# A nanobody against the head-tail adaptor protein

The target was the head-tail adaptor protein: MATQARTDVFNDGLLAYGSVETKRIKGKAVGKVFSEAGRLYFAFMEARSSDYALAEGDNVSIDLKVKTPYEPGFSKRKPSQVVLEGEQYDVVSLDWDAGKTKLFWYLQKGGE

The starting nanobody, numbered sequentially along its chain, was: QVQLVESGGGLVQAGGSLRLSCAASGSIFRMLDVGWYRQAPGKQRELVAAITARGRALYADSVKGRFTISRGNAKNTVYLQMNSLSVEDTAVYYCAAGYVVVLPSGNIWGLMDYWGQGTQVTVSS

The predicted pose of the binder on its target:
Amino acid sequence: MATQARTDVFNDGLLAYGSVETKRIKGKAVGKVFSEAGRLYFAFMEARSSDYALAEGDNVSIDLKVKTPYEPGFSKRKPSQVVLEGEQYDVVSLDWDAGKTKLFWYLQKGGE
Amino acid sequence: QVQLVESGGGLVQAGGSLRLSCAASGSIFRMLDVGWYRQAPGKQRELVAAITARGRALYADSVKGRFTISRGNAKNTVYLQMNSLSVEDTAVYYCAAGYVVVLPSGNIWGLMDYWGQGTQVTVSS
Repeated sequence: MATQARTDVFNDGLLAYGSVETKRIKGKAVGKVFSEAGRLYFAFMEARSSDYALAEGDNVSIDLKVKTPYEPGFSKRKPSQVVLEGEQYDVVSLDWDAGKTKLFWYLQKGGE
Repeated sequence: QVQLVESGGGLVQAGGSLRLSCAASGSIFRMLDVGWYRQAPGKQRELVAAITARGRALYADSVKGRFTISRGNAKNTVYLQMNSLSVEDTAVYYCAAGYVVVLPSGNIWGLMDYWGQGTQVTVSS
């Protein structure tokens, strides 16, 4: 049997990731819609995001940090949007561990 | 793979109450958002209530204050308590699982991968 290695736990739900696309009716732009590209299990990260606001003043706020399994290719082309827990977020930053086993997502609520 | 089975529908007088249940198979269910949709004859199916994987409840304006959605993640079950029913609530009610989002309009929208077969709710005057 294959080795049962200890892995990170992603038990807080399933997020959808993707992009924003312009919705058009009869060739006219009428709004923006979330376009899902895929889904990943996630877990909330315990760290509070207030230190990001202090470090960047009022330019960027991080409302939420989550982790997911690592996805190849996201280091080059990160998704721009995440939906979880009924809210849509902009992906401010995407980072990963040295071993490329997980991604860290720094999320900001979309326009107020 | 998730399979969903609704129960608890039936005939009720206006002003009355019903409680719907959605029983799910599959361990992934606790990780999904769940919605209750309804479809009246000749109308489009509409999302009336949803609950996120972590228990955030969301409602369409037409049912706020009258319907309550809840879930027991360890039980693989989601409930819809429907109070103060009126004839406009008559519909087939469907349980569905996937994800939901609150749109800029304030309306709730879902993209659902799994659907139940539905349970009829009929409200008599």

All structures and effects described here were predicted by computation, and none was confirmed by experiment.

## CDR1 beside target L14 and Y41

The first variant made the replacement L32->Y in the binder's CDR1, where leucine only grazed target L14. Predicted affinity rose, and this variant became the running best. The tyrosine packed against L14, which suggested that its larger ring reached a nonpolar surface that leucine had left mostly uncovered.

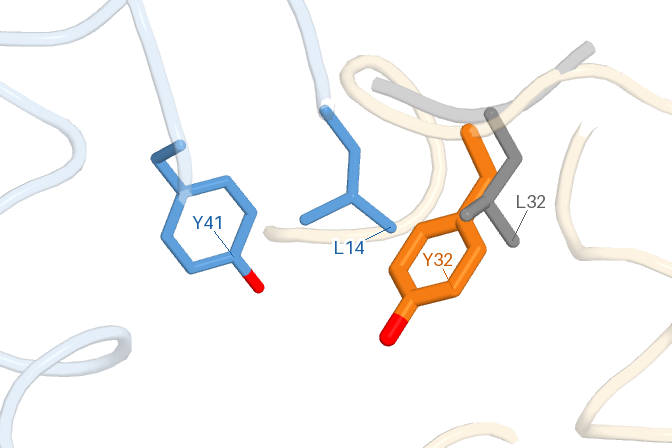
L32->Y is shown beside target L14 and Y41, with the old side chain gray, the new one orange and target residues blue. Here and below, any dashes link polar atoms that lie close in one sampled model; only those that persist from model to model count as bonds in the text.

I28->F and M31->D were made together in CDR1. I28 lay at the fringe of target T7 and Y41, while M31 rested against target N11, G13 and Y41 and formed a backbone hydrogen bond with L14. The variant scored far below the running best and had no reliable bound structure. A charged aspartate may have been costly to bury in methionine's place, although the phenylalanine could also have contributed.

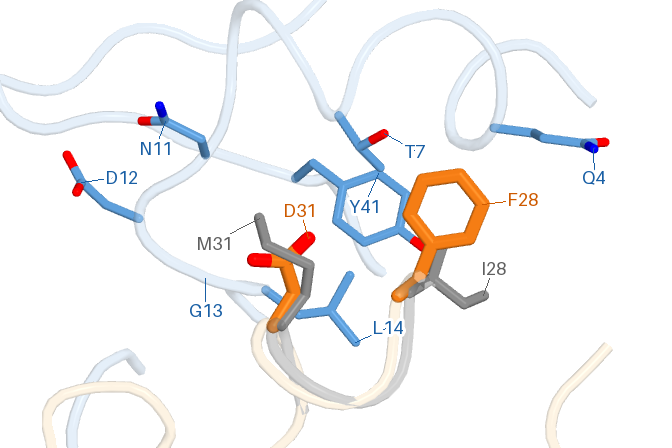
M31->D and I28->F are overlaid on the earlier pose near target T7, N11, G13 and Y41.

## CDR3 and CDR2 around target R39 and E85

In CDR3, D113->Q replaced an aspartate that formed a salt bridge with target R39. Predicted binding was reduced, so D113 stayed. The glutamine still hydrogen-bonded to R39, and the backbone of binder L111 gained a hydrogen bond to the same arginine. These neutral contacts apparently did not make up for the lost pairing of charges.

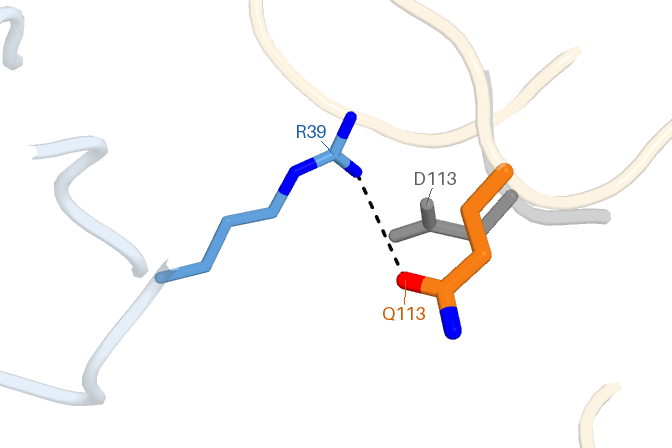
D113->Q is shown with target R39.

The next variant combined T52->E in CDR2 with L111->Q in CDR3. T52 lay against target E85 and hydrogen-bonded to it, whereas L111 only brushed target E36 and R39. Predicted affinity fell steeply, and the binder could not be placed with confidence. Repulsion between the new glutamate and E85 was a plausible cause, but neither replacement was tested alone.

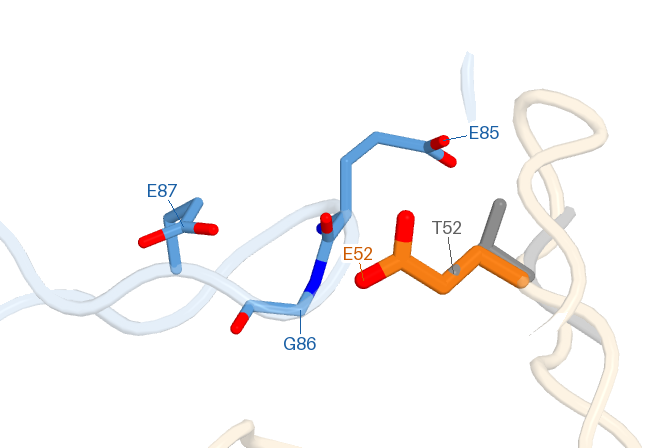
T52->E is overlaid on the earlier pose beside target E85, G86 and E87.

Y99->R changed a CDR3 tyrosine that nestled among target A16, F34, R39 and V83 and hydrogen-bonded to E36. This single replacement was predicted to be very harmful, leaving no dependable model of the complex. Arginine probably could not reproduce the ring's fit against this partly nonpolar patch, and it would have brought a positive charge close to R39.

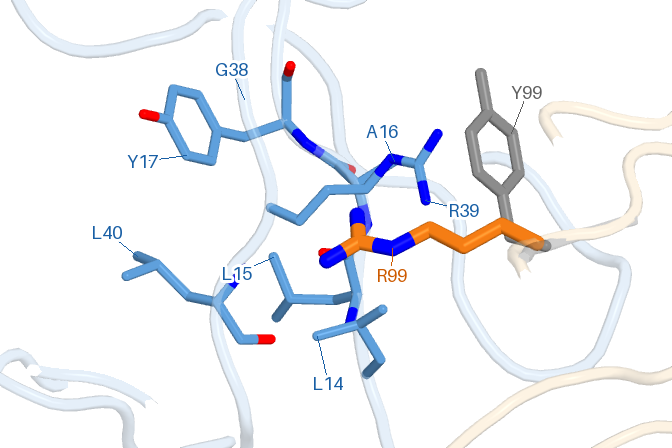
Y99->R is superimposed on the earlier pose near target L14, A16 and R39.

R54->E in CDR2 was paired with L111->W in CDR3. R54 made a salt bridge with target D12, packed against D12, F44 and E85, and bonded to E85 through its backbone; L111 had only marginal contact with target E36 and R39. The modelled interaction became much weaker, and its geometry was uncertain. Reversing a charge between acidic target residues seemed the likelier problem, though the bulky tryptophan could not be excluded.

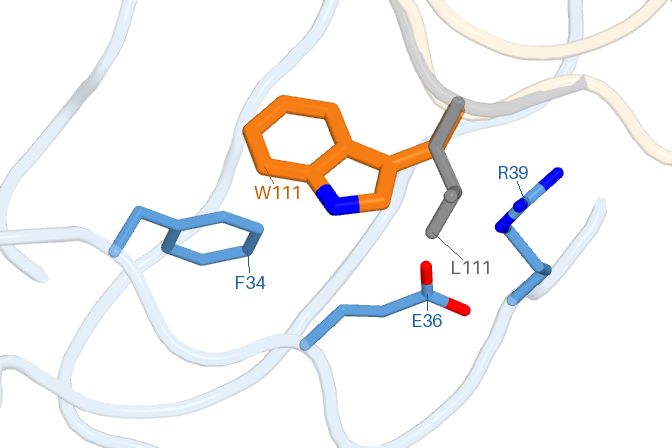
L111->W is overlaid on the earlier pose beside target F34, E36 and R39.

Another variant carried M31->R and Y99->E, altering both the methionine against target N11, G13 and Y41 and the tyrosine against target A16, F34, R39 and V83. Predicted binding was greatly reduced, and no trustworthy arrangement emerged. Each replacement put a charge where a neutral side chain had been packed, so either could have paid a penalty for shedding water.

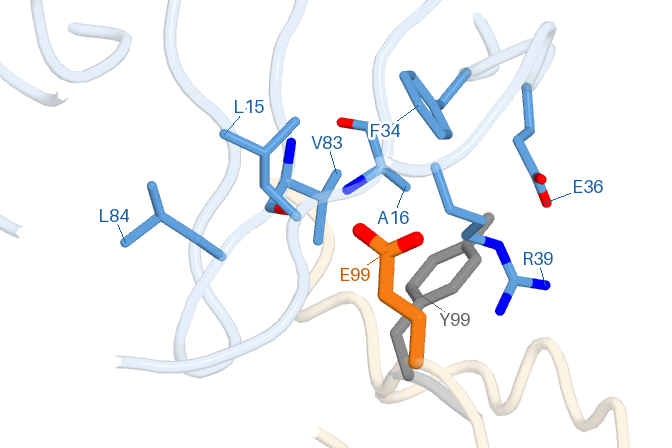
Y99->E is set on the earlier pose among target A16, F34, E36, R39 and V83.

D33->L in CDR1 came with A53->S in CDR2. D33 sat near the like charge of target E85, and the backbone of A53 hydrogen-bonded to that same glutamate. The pair scored far below the running best, with no well-defined binding mode. The contacts did not explain this, since removing a repulsion might have helped and serine could in principle have kept the backbone bond.

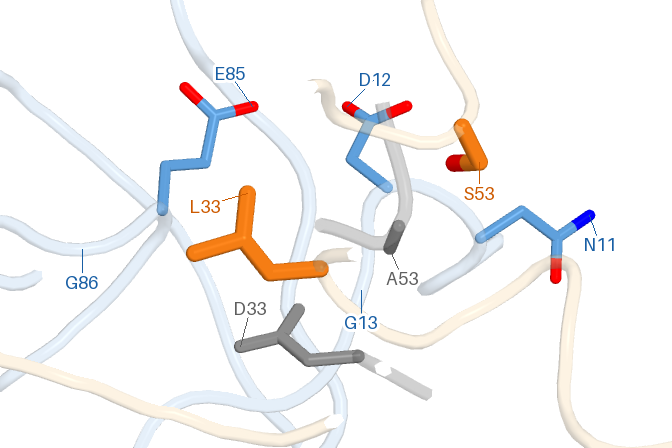
A53->S and D33->L are shown near target D12, G13, E85 and G86.

A53->H was then made alone, at the alanine whose backbone bonded to target E85. Predicted affinity dropped sharply, and the complex could not be modelled reliably. Histidine offers the same backbone groups as alanine, so the loss suggested that a larger or more polar side chain was poorly accommodated where CDR2 approached the target.

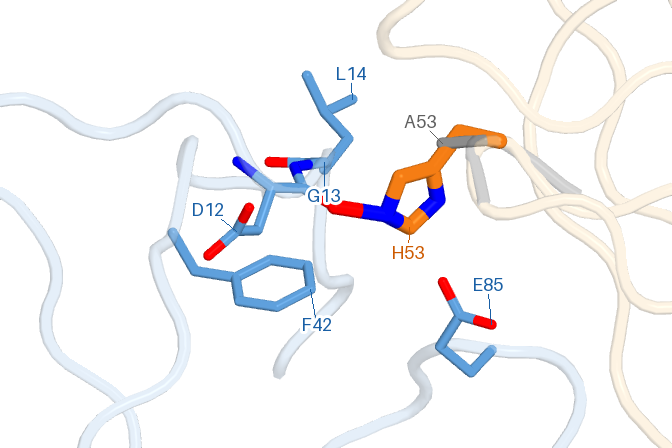
A53->H is shown with target D12, G13, L14, F42 and E85.

R54->Y and Y99->H together changed the arginine paired with target D12 and the tyrosine lying across target A16, F34, R39 and V83. The combination was predicted to be very harmful, and it yielded no credible bound structure. Tyrosine could not form the salt bridge, and histidine offered a smaller, more polar ring at position 99. Either loss may have mattered.

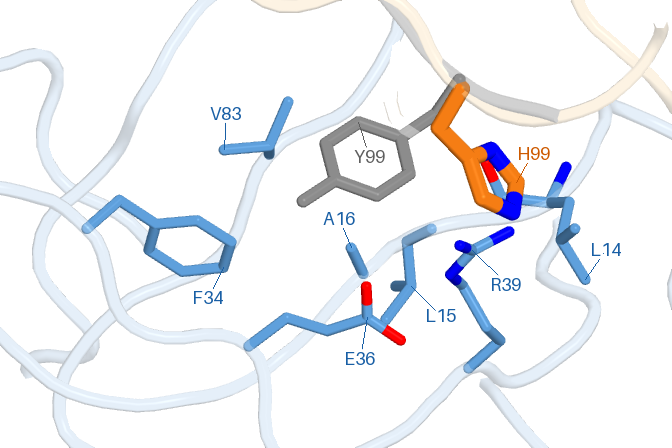
Y99->H is overlaid on the earlier pose among target A16, F34, E36, R39 and V83.

R54->F by itself replaced the arginine that bridged to target D12 and leaned on F44 and E85. The modelled interaction weakened greatly, and the binder's position became uncertain. Although phenylalanine might have packed against F44, it offered nothing to the neighbouring carboxylates. This site therefore seemed to need arginine's charge or flexible reach more than an aromatic surface.

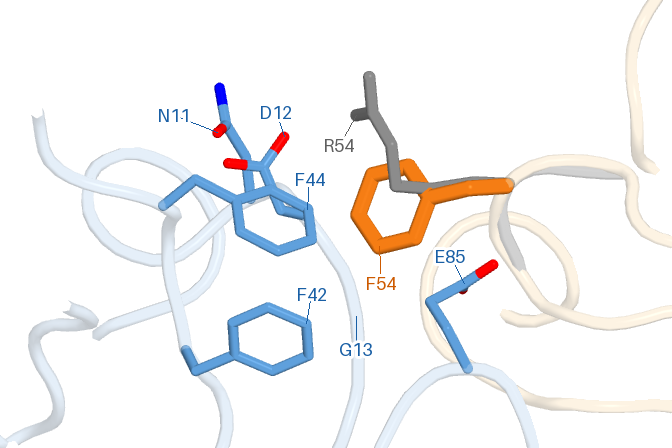
R54->F is superimposed on the earlier pose near target D12, F44 and E85.

## CDR1 along target N11 to L14

M31->H put a ring in place of the methionine that contacted target N11, G13 and Y41. It scored below the running best, which still carried only L32->Y. Histidine kept those contacts and the backbone bond to target L14, and added a hydrogen bond to the backbone of target F10. Binder R30 also gained a salt bridge with target D8. The added polar contacts perhaps failed to repay the loss of a pliable, nonpolar side chain.

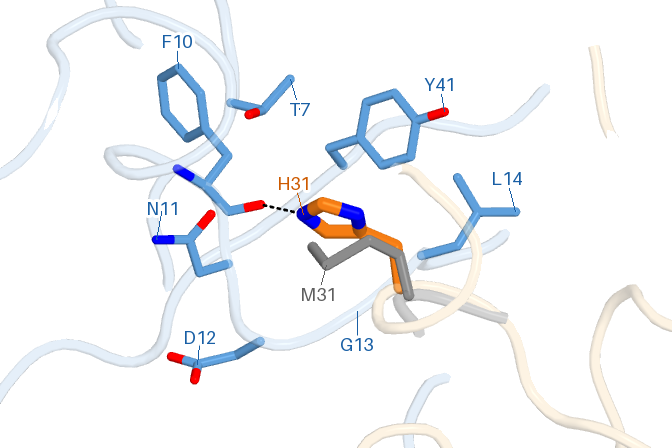
M31->H is shown among target F10, N11, G13, L14 and Y41.

I28->T and Y32->I changed the isoleucine skirting target T7 and Y41 and the tyrosine resting on target L14. Predicted affinity fell a long way, and no reliable contacts could be assigned. Isoleucine at position 32 may have lacked the ring's reach, but its effect could not be separated from that of the more polar threonine at position 28.

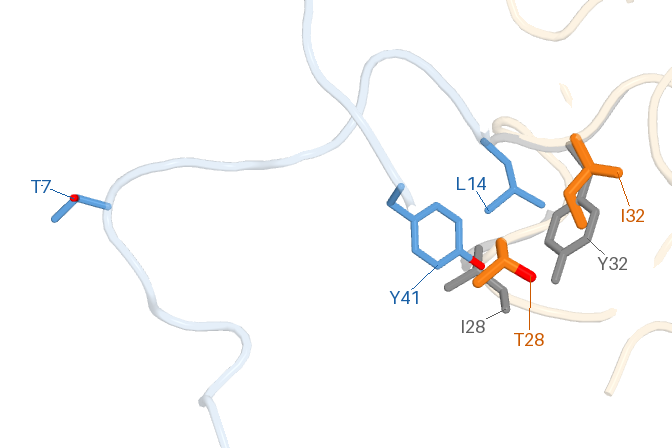
I28->T and Y32->I are shown with target T7, L14 and Y41.

## CDR3 along target V83 to Q88

V101->L lengthened a CDR3 side chain that touched target V83, G86 and E87. Predicted binding improved, and the replacement joined L32->Y in the running best. Leucine remained against V83 and E87 and reached Q88 in place of G86. Its extra carbon probably let it lie more fully along this part of the target without introducing a polar group.

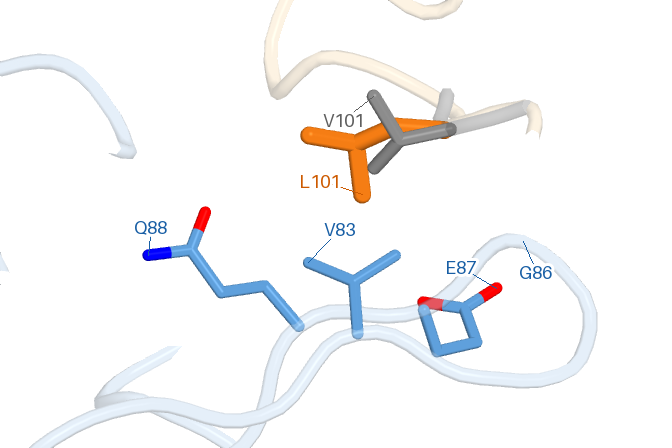
V101->L is shown beside target V83, G86, E87 and Q88.

## The CDR1 and CDR3 surfaces

M31->V was combined with V100->T in CDR3. The methionine sat against target N11, G13 and Y41, while V100 made only glancing contact with target V83 and G86. The variant scored far below the new running best. Yet both new residues kept their predecessors' partners, binder Y32 gained packing against target Y41, and the backbone of binder L111 bonded to target R39. These contacts did not account for the loss. A short, β-branched valine may have fitted less snugly, or threonine may have unsettled CDR3.

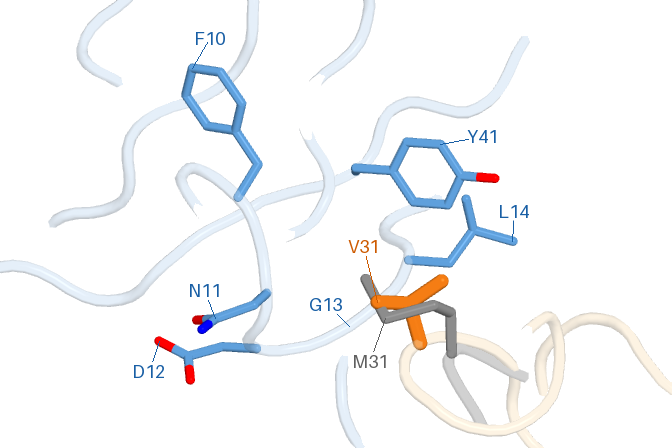
M31->V is shown among target N11, G13, L14 and Y41.

Y32->P and Y99->M replaced two binder tyrosines, the first against target L14 and the second against target A16, F34, R39 and V83. Predicted binding was severely reduced, with no convincing model of the complex. Both aromatic surfaces were gone, and proline may also have distorted the CDR1 backbone, so the cause could not be narrowed to one position.

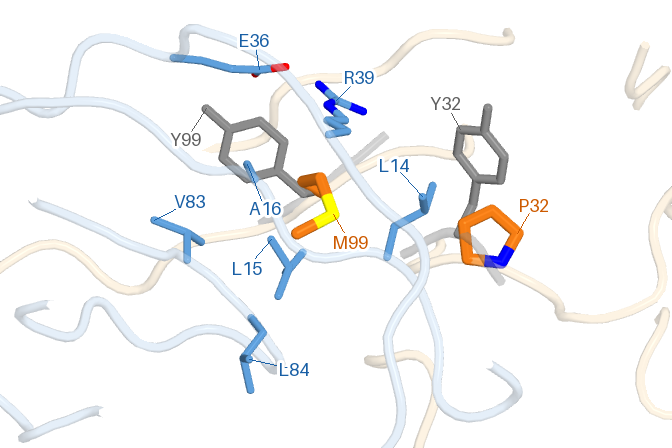
Y99->M and Y32->P are shown near target L14, A16, R39 and V83.

Y32->N, again at the tyrosine covering target L14, was accompanied by S105->G at a CDR3 position with no persistent target contact. The modelled interaction got weaker, and neither replacement was kept. Asparagine scarcely reached L14, and glycine made no lasting contact either. Lost packing at position 32 was the simplest explanation, although glycine could also have loosened CDR3.

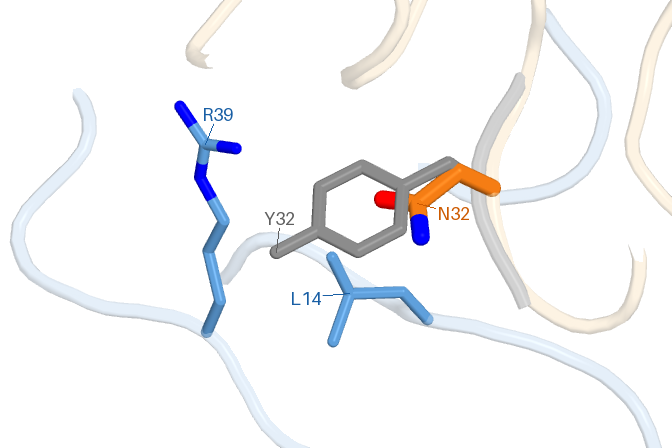
Y32->N is shown with target L14 and R39.

M31->L and L111->G changed the methionine against target N11, G13 and Y41 and the leucine at the edge of target E36 and R39. Predicted affinity rose, and both replacements entered the running best. L31 kept methionine's contacts, including the backbone bond to target L14, and also packed against target T7 and D12. The backbone of G111 hydrogen-bonded to R39, while binder Y32 gained packing and a hydrogen bond with Y41. Leucine may have filled its site better, and glycine may have eased the approach of CDR3, but their shares were not separated.

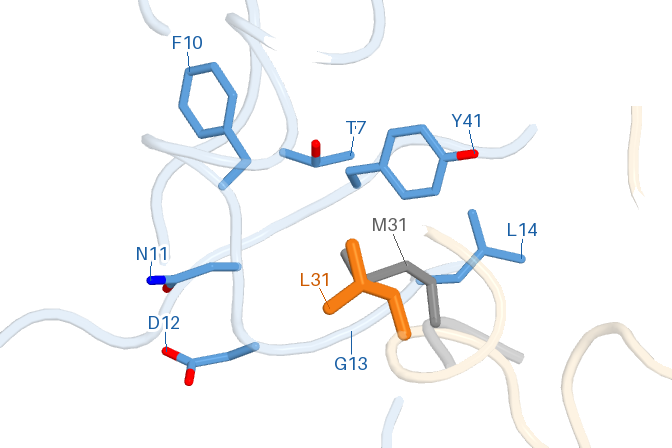
M31->L is shown among target T7, N11, D12, G13, L14 and Y41.

## The whole interface

The best design overall carried M31->L, L32->Y, V101->L and L111->G. It scored far above the starting nanobody, and its interface was predicted with confidence.

Its sequence was: QVQLVESGGGLVQAGGSLRLSCAASGSIFRLYDVGWYRQAPGKQRELVAAITARGRALYADSVKGRFTISRGNAKNTVYLQMNSLSVEDTAVYYCAAGYVLVLPSGNIWGGMDYWGQGTQVTVSS

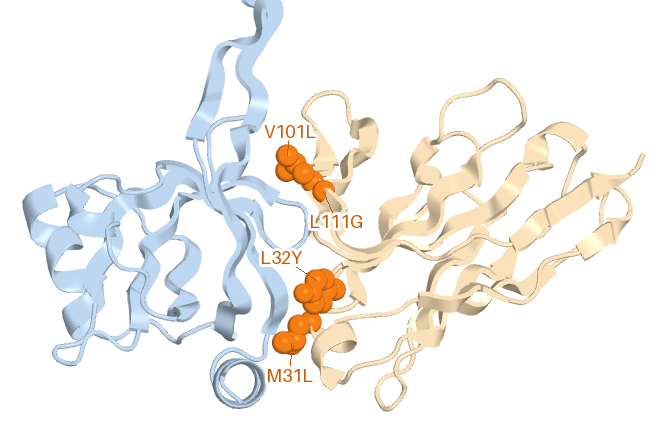
The final complex is shown with the target pale blue, the binder pale orange and the side chains that differ from the start as orange spheres.

In CDR1, the predictions favored a nonpolar side chain with some reach at position 31, leucine or methionine, against target N11, G13 and Y41. Beside it they preferred tyrosine at position 32, covering target L14 and Y41. In CDR3 they favored tyrosine at position 99, with its ring on the patch around target A16, F34 and V83 and a hydrogen bond to E36, and leucine over valine at position 101. Glycine suited position 111, at least alongside L31.

Around this packing, the predictions favored complementary charges: binder R54 for target D12, and binder D113 for target R39. They also supported keeping a small alanine at binder position 53. The best design retained the hydrogen bond from binder T52 to target E85, the salt bridge from binder R56 to target E87 and the backbone bond from binder V102 to target G86, though none was probed alone.

The clearest things to avoid were removing the charge at binder position 54 or 113, placing histidine at 31 or 53, and exchanging the ring at 99 for arginine. Paired replacements also cautioned, less directly, against charges at 31, an acid at 52 and smaller residues at 32 or 99. Additional hydrogen bonds alone were no assurance of stronger predicted binding.